Student: The target is the CRISPR-associated endoribonuclease Cas2 from Hyphomicrobiales.

Target sequence: MPLYVISYDLRKARSYEPLLKQLRDWGCARLLESMWLGELRGPAETIRELLKPLVDGDDGIAVLELAKGSDWAYVRVQKAGADWLAKHNP

Starting minibinder sequence: SPNYAKRMRAAANDARLLLAIIAEAIASIEDHLRRTTDPVRRRKIQASLDAMASLGLQVVGAGDDAADIRRLASDAATKHDEYHNELGGD

Folding the sequences together gives this model.
Amino acid sequence: MPLYVISYDLRKARSYEPLLKQLRDWGCARLLESMWLGELRGPAETIRELLKPLVDGDDGIAVLELAKGSDWAYVRVQKAGADWLAKHNP
Amino acid sequence: SPNYAKRMRAAANDARLLLAIIAEAIASIEDHLRRTTDPVRRRKIQASLDAMASLGLQVVGAGDDAADIRRLASDAATKHDEYHNELGGD
């Protein structure tokens, strides 16, 4: 399955637990507070449309596919995300 | 009518095609909801939309297990048949 980065921007002080639950249920790994990594069935547009109802209308959400062999770097990230990236290292 | 339930059953061995058909069905249900003004009917259409969206989310995260994809296809088709029969959607 393709690799995706999912990031969001919460505009209001509201719970977004439905979105977080879905990311966890998919087995996505959290890299930063608002950035998750996952193996998901695309295309990115379909993933975005299905996630859109789980956030408020003022919230932002972005879905980016990581190409096989993509380069990446990070510092002071969450362990789950770092482990996920190490496992998917080309 | 595209007969979504029949198409979903026919896509039971092609998860990418199944997801595309579910996405089309979701768009169709959203259009039906936009055209409906009766609050009771709107609530029922919304429930059908939520159920179909949940199945779409499950297909997005499902692995390549053929039995899982067949089950999701059957569930989506059944939910769409129920929606069509009760509410007169496409």

All structures and binding outcomes here are computed predictions, with no measurements behind them.

The first mutant changes the binder with L57F. What does that leucine touch, and what happens?

Tutor: L57, in helix 3, rests against the target's Q22, W26 and L50, and its backbone hydrogen-bonds to W26. The mutant is predicted to bind more weakly than the starting design, so leucine stays. Phenylalanine keeps those contacts and also reaches the target's L54, so the contacts alone don't explain the loss. The rigid ring may fit less comfortably.

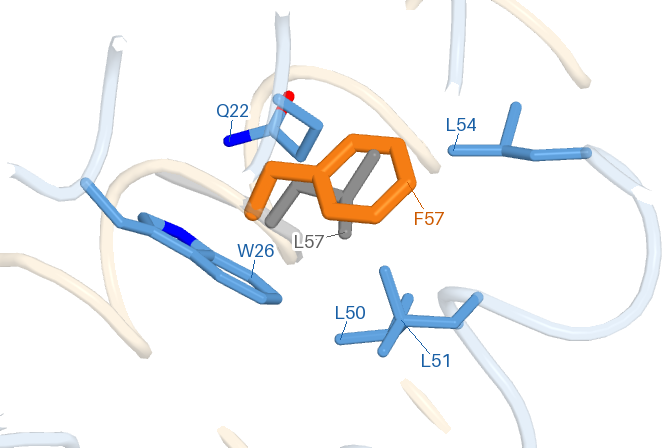
L57F is shown with target residues Q22, W26, L50 and L54, with the old side chain gray, the new one orange and the target's residues blue. Throughout, dashed lines are the polar contacts of just the one model drawn; a bond that most other predictions lack is treated as absent in the text.

Student: What about A15Q, in helix 2?

Tutor: That alanine lies against the target's R41. Predicted affinity decreases sharply, and the change is dropped. Glutamine still touches R41, so there is no obvious missing contact to blame. One possibility is that a longer, polar side chain crowds a spot suited to a methyl group.

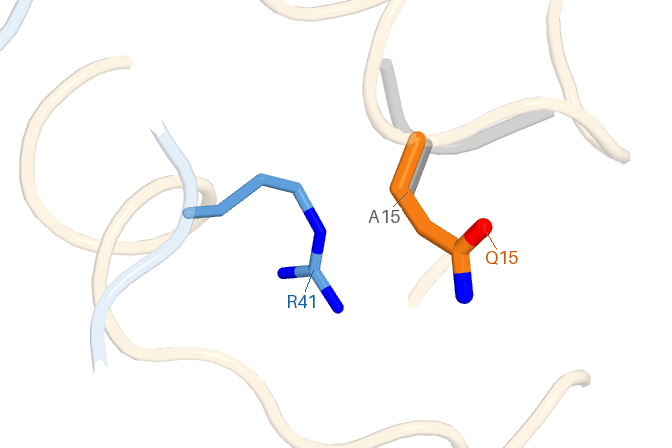
A15Q is shown beside the target's R41.

Student: How does V60H fare?

Tutor: V60, in helix 3, nestles against the target's W26 and L40, and its backbone hydrogen-bonds to the backbone of the target's R41. Histidine is predicted to weaken binding greatly, so valine remains. The mutant has no reliable modelled placement on the target, which leaves its contacts unknown. A larger, more polar ring is probably a poor match for this hydrophobic site.

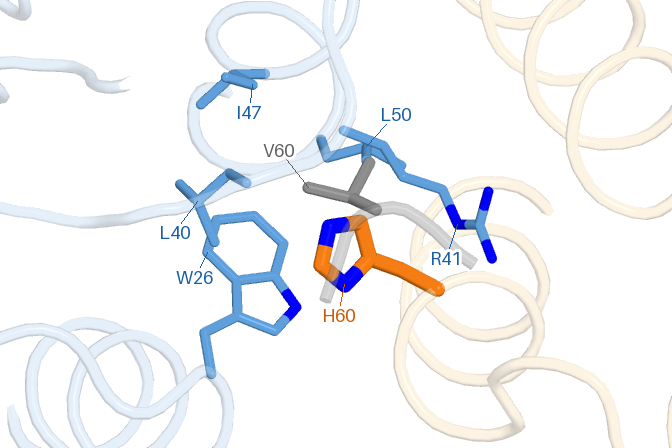
V60H is shown with target residues W26, L40, R41, I47 and L50.

Student: And A62Q, in the loop after helix 3?

Tutor: A62 makes a hydrogen bond from its backbone to the target's R41. Predicted affinity is about the same, and the change is not kept. Glutamine makes the same bond, which plausibly explains the tolerance, since a main-chain contact need not depend on the side chain.

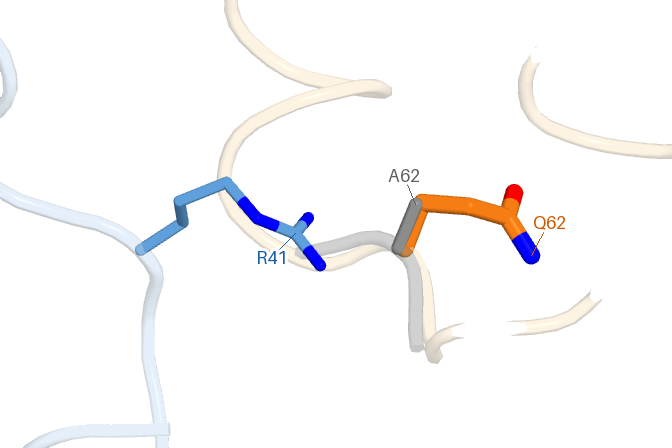
A62Q appears next to the target's R41.

Student: R16D reverses a charge in helix 2. What does that do?

Tutor: The binder's R16 only grazes the target's R41. This mutant is predicted to bind more tightly and becomes the best design so far. Aspartate sits against R41 and forms a salt bridge with it. The change also removes a positive charge from beside another positive charge, so relief of repulsion may be the reason, and the new bridge need not deserve the credit.

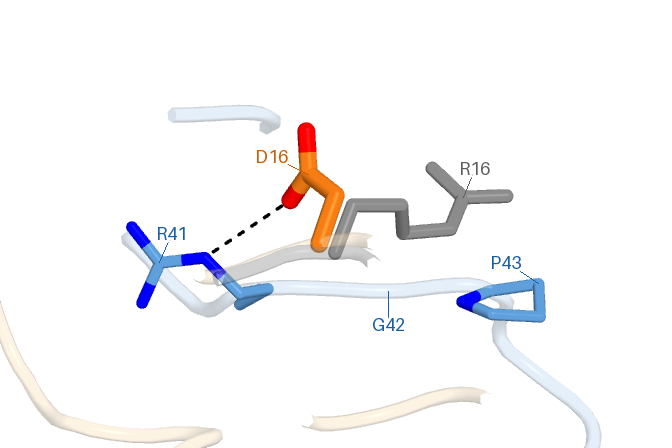
R16D is shown with target residues R41, G42 and P43.

Student: With D16 carried forward, what does G56D do?

Tutor: G56, in helix 3, has only slight contact with the target's L50. Predicted affinity decreases steeply relative to the best design so far, so glycine is retained. The binder is modelled in a different position, where D56 lies against the target's R41 and forms a salt bridge. The original arrangement probably cannot accommodate a charged side chain beside that leucine. A new salt bridge is little comfort if the whole binder has moved.

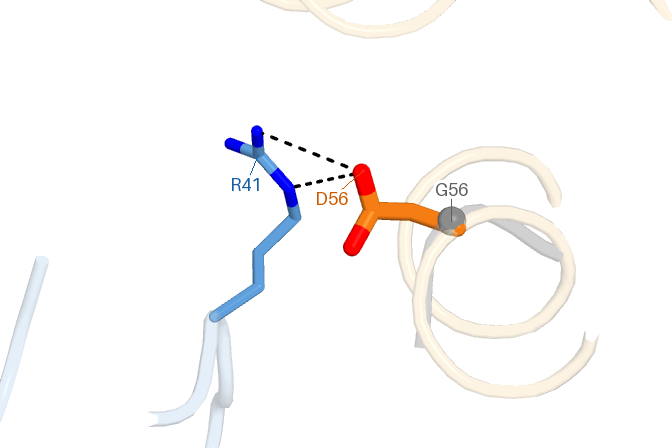
G56D is shown with the target's R41, with the old binder overlaid on the new pose.

Student: What happens with I26L?

Tutor: I26, in helix 2, just brushes the target's L50. The mutant is predicted to bind about as tightly, and isoleucine stays. Leucine brushes L50 in the same way, so these similarly sized hydrophobic residues seem interchangeable at such a marginal contact.

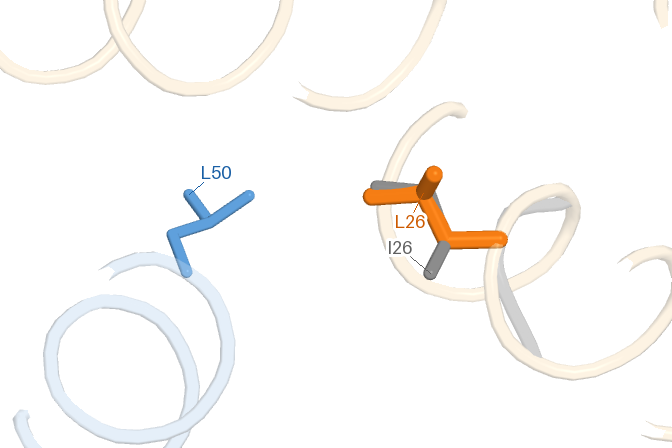
I26L appears near the target's L50.

Student: And D90N, at the binder's C terminus?

Tutor: This loop residue has no lasting contact with the target. Predicted affinity is essentially unchanged, so D90 remains. Asparagine makes no consistent contact either, and the charge is presumably too far away to matter.

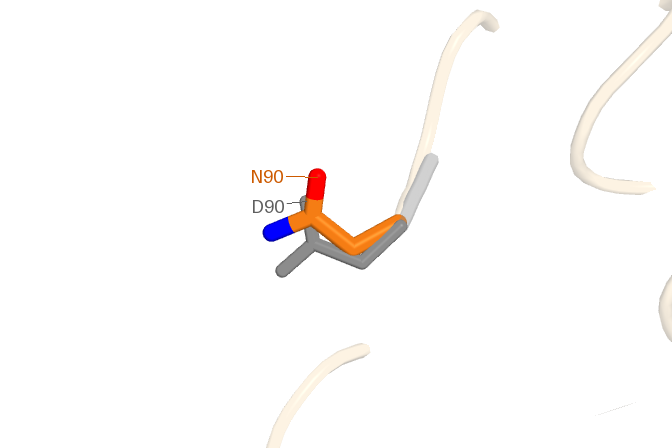
D90N is shown with no target residue close enough to draw.

Student: How about A23M, in helix 2?

Tutor: A23 scarcely reaches the target's T46. Methionine is predicted to strengthen binding, and it joins D16 in the best design so far. It settles against T46 and L50 on a target helix, probably filling space that alanine leaves empty with a flexible, nonpolar chain. The binder's D16 no longer lies snugly against the target's R41, though their salt bridge persists.

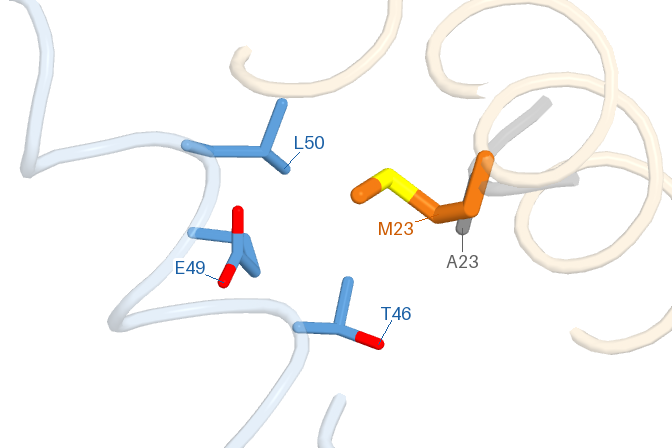
A23M is shown with target residues T46, E49 and L50.

Student: What does D81E do to that design?

Tutor: D81, in helix 4, does not engage the target in any steady way. Predicted binding holds level, and the change is left out. Glutamate carries the same charge on a longer side chain and also finds no partner, so the interface probably experiences little difference.

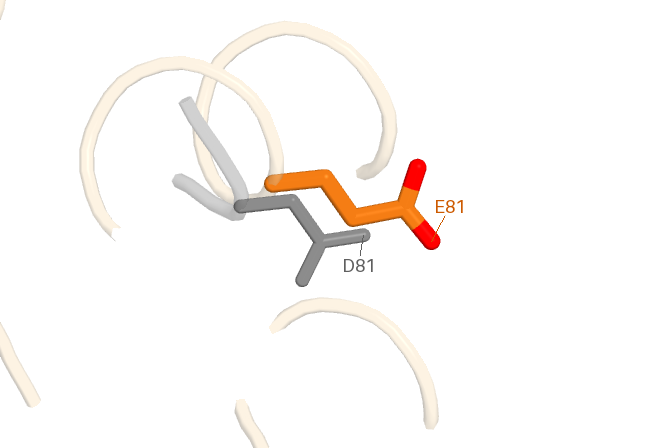
D81E is shown without target residues, as none lies near enough.

Student: What about V60Q?

Tutor: This replaces the valine that contacts the target's W26 and L40 and bonds backbone to backbone with its R41. The mutant is predicted to bind far more weakly and is set aside. Glutamine touches all three and hydrogen-bonds to the backbone of R41. Elsewhere, however, the binder's A15 loses its contact with R41, and its V59 and A62 lose their backbone hydrogen bonds to it. A longer, polar residue here seems to disturb the surrounding fit.

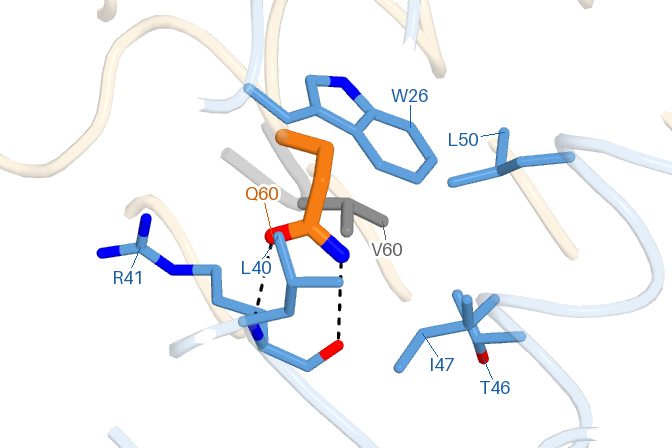
V60Q is shown among target residues including W26, L40 and R41.

Student: And its neighbour in helix 3, with V59S?

Tutor: V59 hydrogen-bonds through its backbone to the target's R41. There is little change in predicted affinity, and valine is kept. Serine has only a glancing contact with R41, without that bond, which suggests this particular link is dispensable.

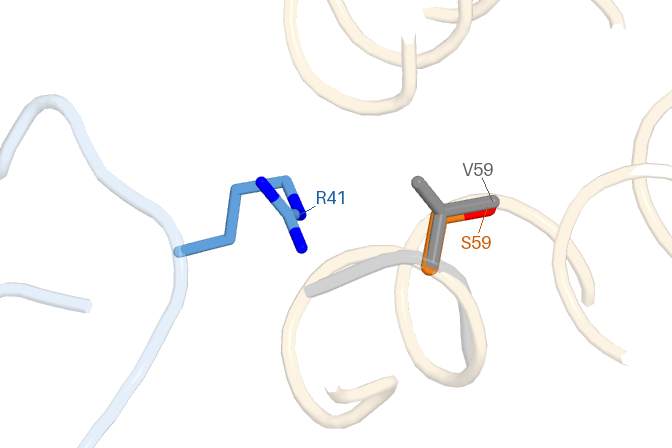
V59S appears beside the target's R41.

Student: What comes of A53R, also in helix 3?

Tutor: The binder's A53 makes faint contact with the target's L50. Predicted affinity increases, so the best design so far now carries R53 along with D16 and M23. The arginine lies against the target's P53. No salt bridge appears, so the gain may come from its long side chain covering the proline ring.

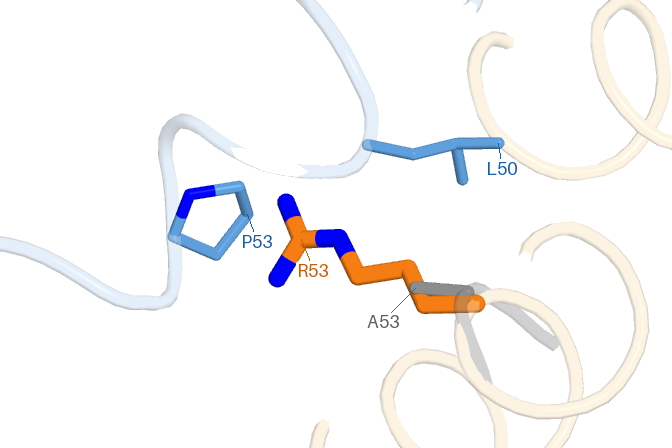
The binder's A53R is shown with target residues L50 and P53.

Student: How does V60Y compare with that design?

Tutor: Again the starting point is valine against the target's W26 and L40, with its backbone bond to R41. Tyrosine is predicted to weaken binding severely and is not adopted. No dependable bound arrangement emerges, so its contacts can't be described. An aromatic ring might look like a natural partner for tryptophan, but this one is probably too bulky for the site.

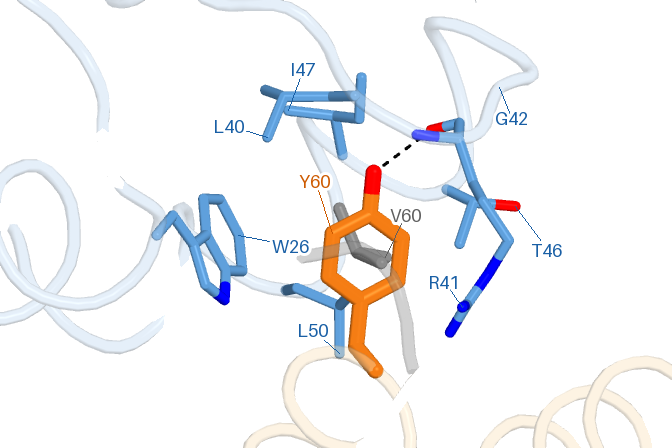
V60Y is shown among target residues including W26, L40, R41 and L50.

Student: What about adding a positive charge with A66K?

Tutor: A66, in helix 4, has no regular partner on the target. The mutant is predicted to bind much as before, and alanine stays. Lysine gains no stable contact, so its charge likely remains outside the interface.

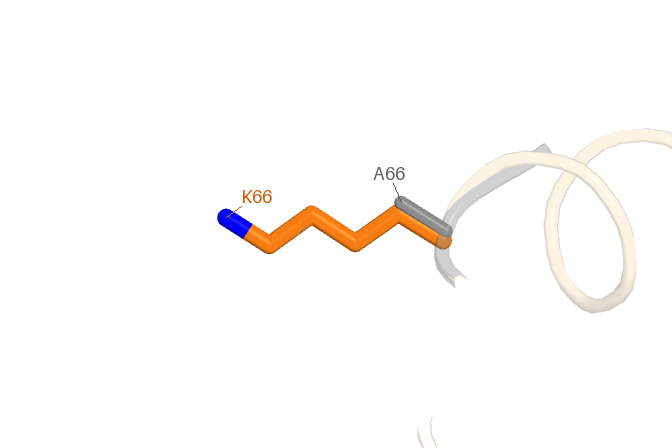
A66K is shown with no target residue within drawing range.

Student: What happens with D16Q?

Tutor: The binder's D16 forms a salt bridge with the target's R41. Predicted affinity stays about the same, so aspartate is carried on. Glutamine gives up the bridge, but rests against R41 and hydrogen-bonds to the backbone of the target's G42. Those contacts may compensate, or the main benefit at this position may be the absence of arginine. Either way, a negative charge does not appear essential.

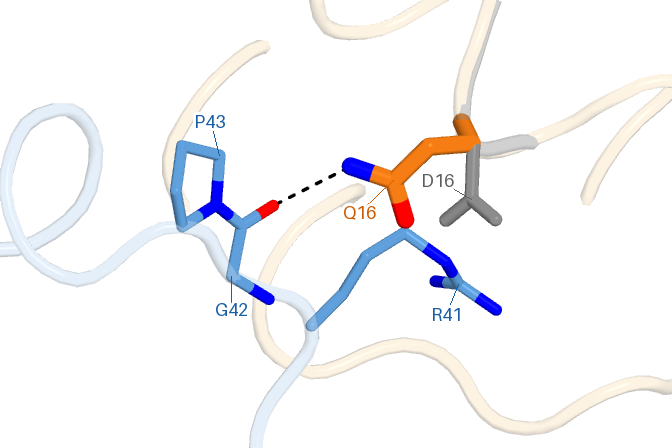
D16Q is shown with target residues R41, G42 and P43.

Student: And V59A?

Tutor: Here the valine's contact is its backbone hydrogen bond to the target's R41. The change is predicted to leave binding about where it is, and V59 remains. Like serine, alanine loses the bond and only skims R41, supporting the idea that neither the bond nor the valine side chain contributes much.

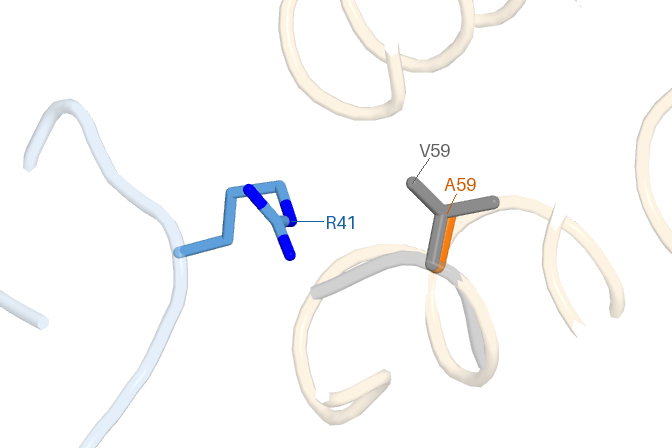
V59A appears next to the target's R41.

Student: Which design ranks highest overall?

Tutor: The one combining R16D, A23M and A53R. It is predicted to bind far more tightly than the starting design, and its interface is modelled with confidence.

Its sequence is: SPNYAKRMRAAANDADLLLAIIMEAIASIEDHLRRTTDPVRRRKIQASLDAMRSLGLQVVGAGDDAADIRRLASDAATKHDEYHNELGGD

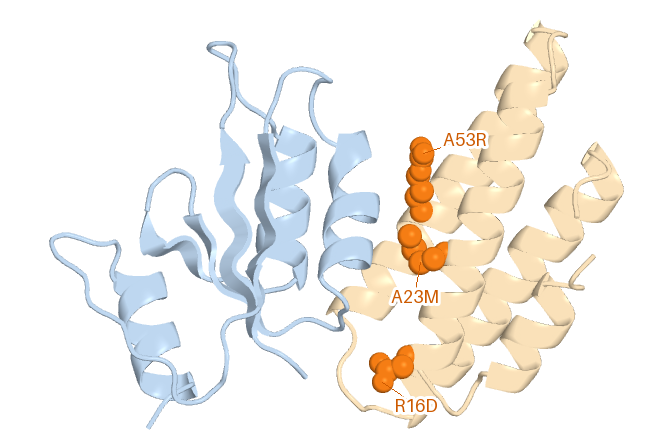
The whole final complex is shown with the target pale blue, the binder pale orange and the side chains that differ from the start as orange spheres.

Student: So what does this target want from a binder?

Tutor: The predictions favor a close, nonpolar fit over the target's W26, L40, T46 and L50. On the binder, that means compact valine at 60, leucine over phenylalanine at 57, and methionine at 23. They also favor arginine over alanine at 53, where the longer chain reaches the target's P53.

The other focus is the target's loop residue R41. Beside it, the predictions favor a small alanine at binder position 15, and aspartate or glutamine over arginine at 16. The binder's L19 also lies against R41, its D64 forms a salt bridge, and the backbones of its residues 59, 60, 62 and 63 supply hydrogen bonds. No mutant tests L19, G63 or D64, so their individual worth is unknown, as is any cost of the binder's E30 lying near the target's like-charged E49.

The changes at binder positions 26, 59, 62, 66, 81 and 90 make little predicted difference. What the predictions most strongly disfavor is a larger, polar or charged residue in place of A15, G56 or V60, even when it offers a new hydrogen bond or salt bridge.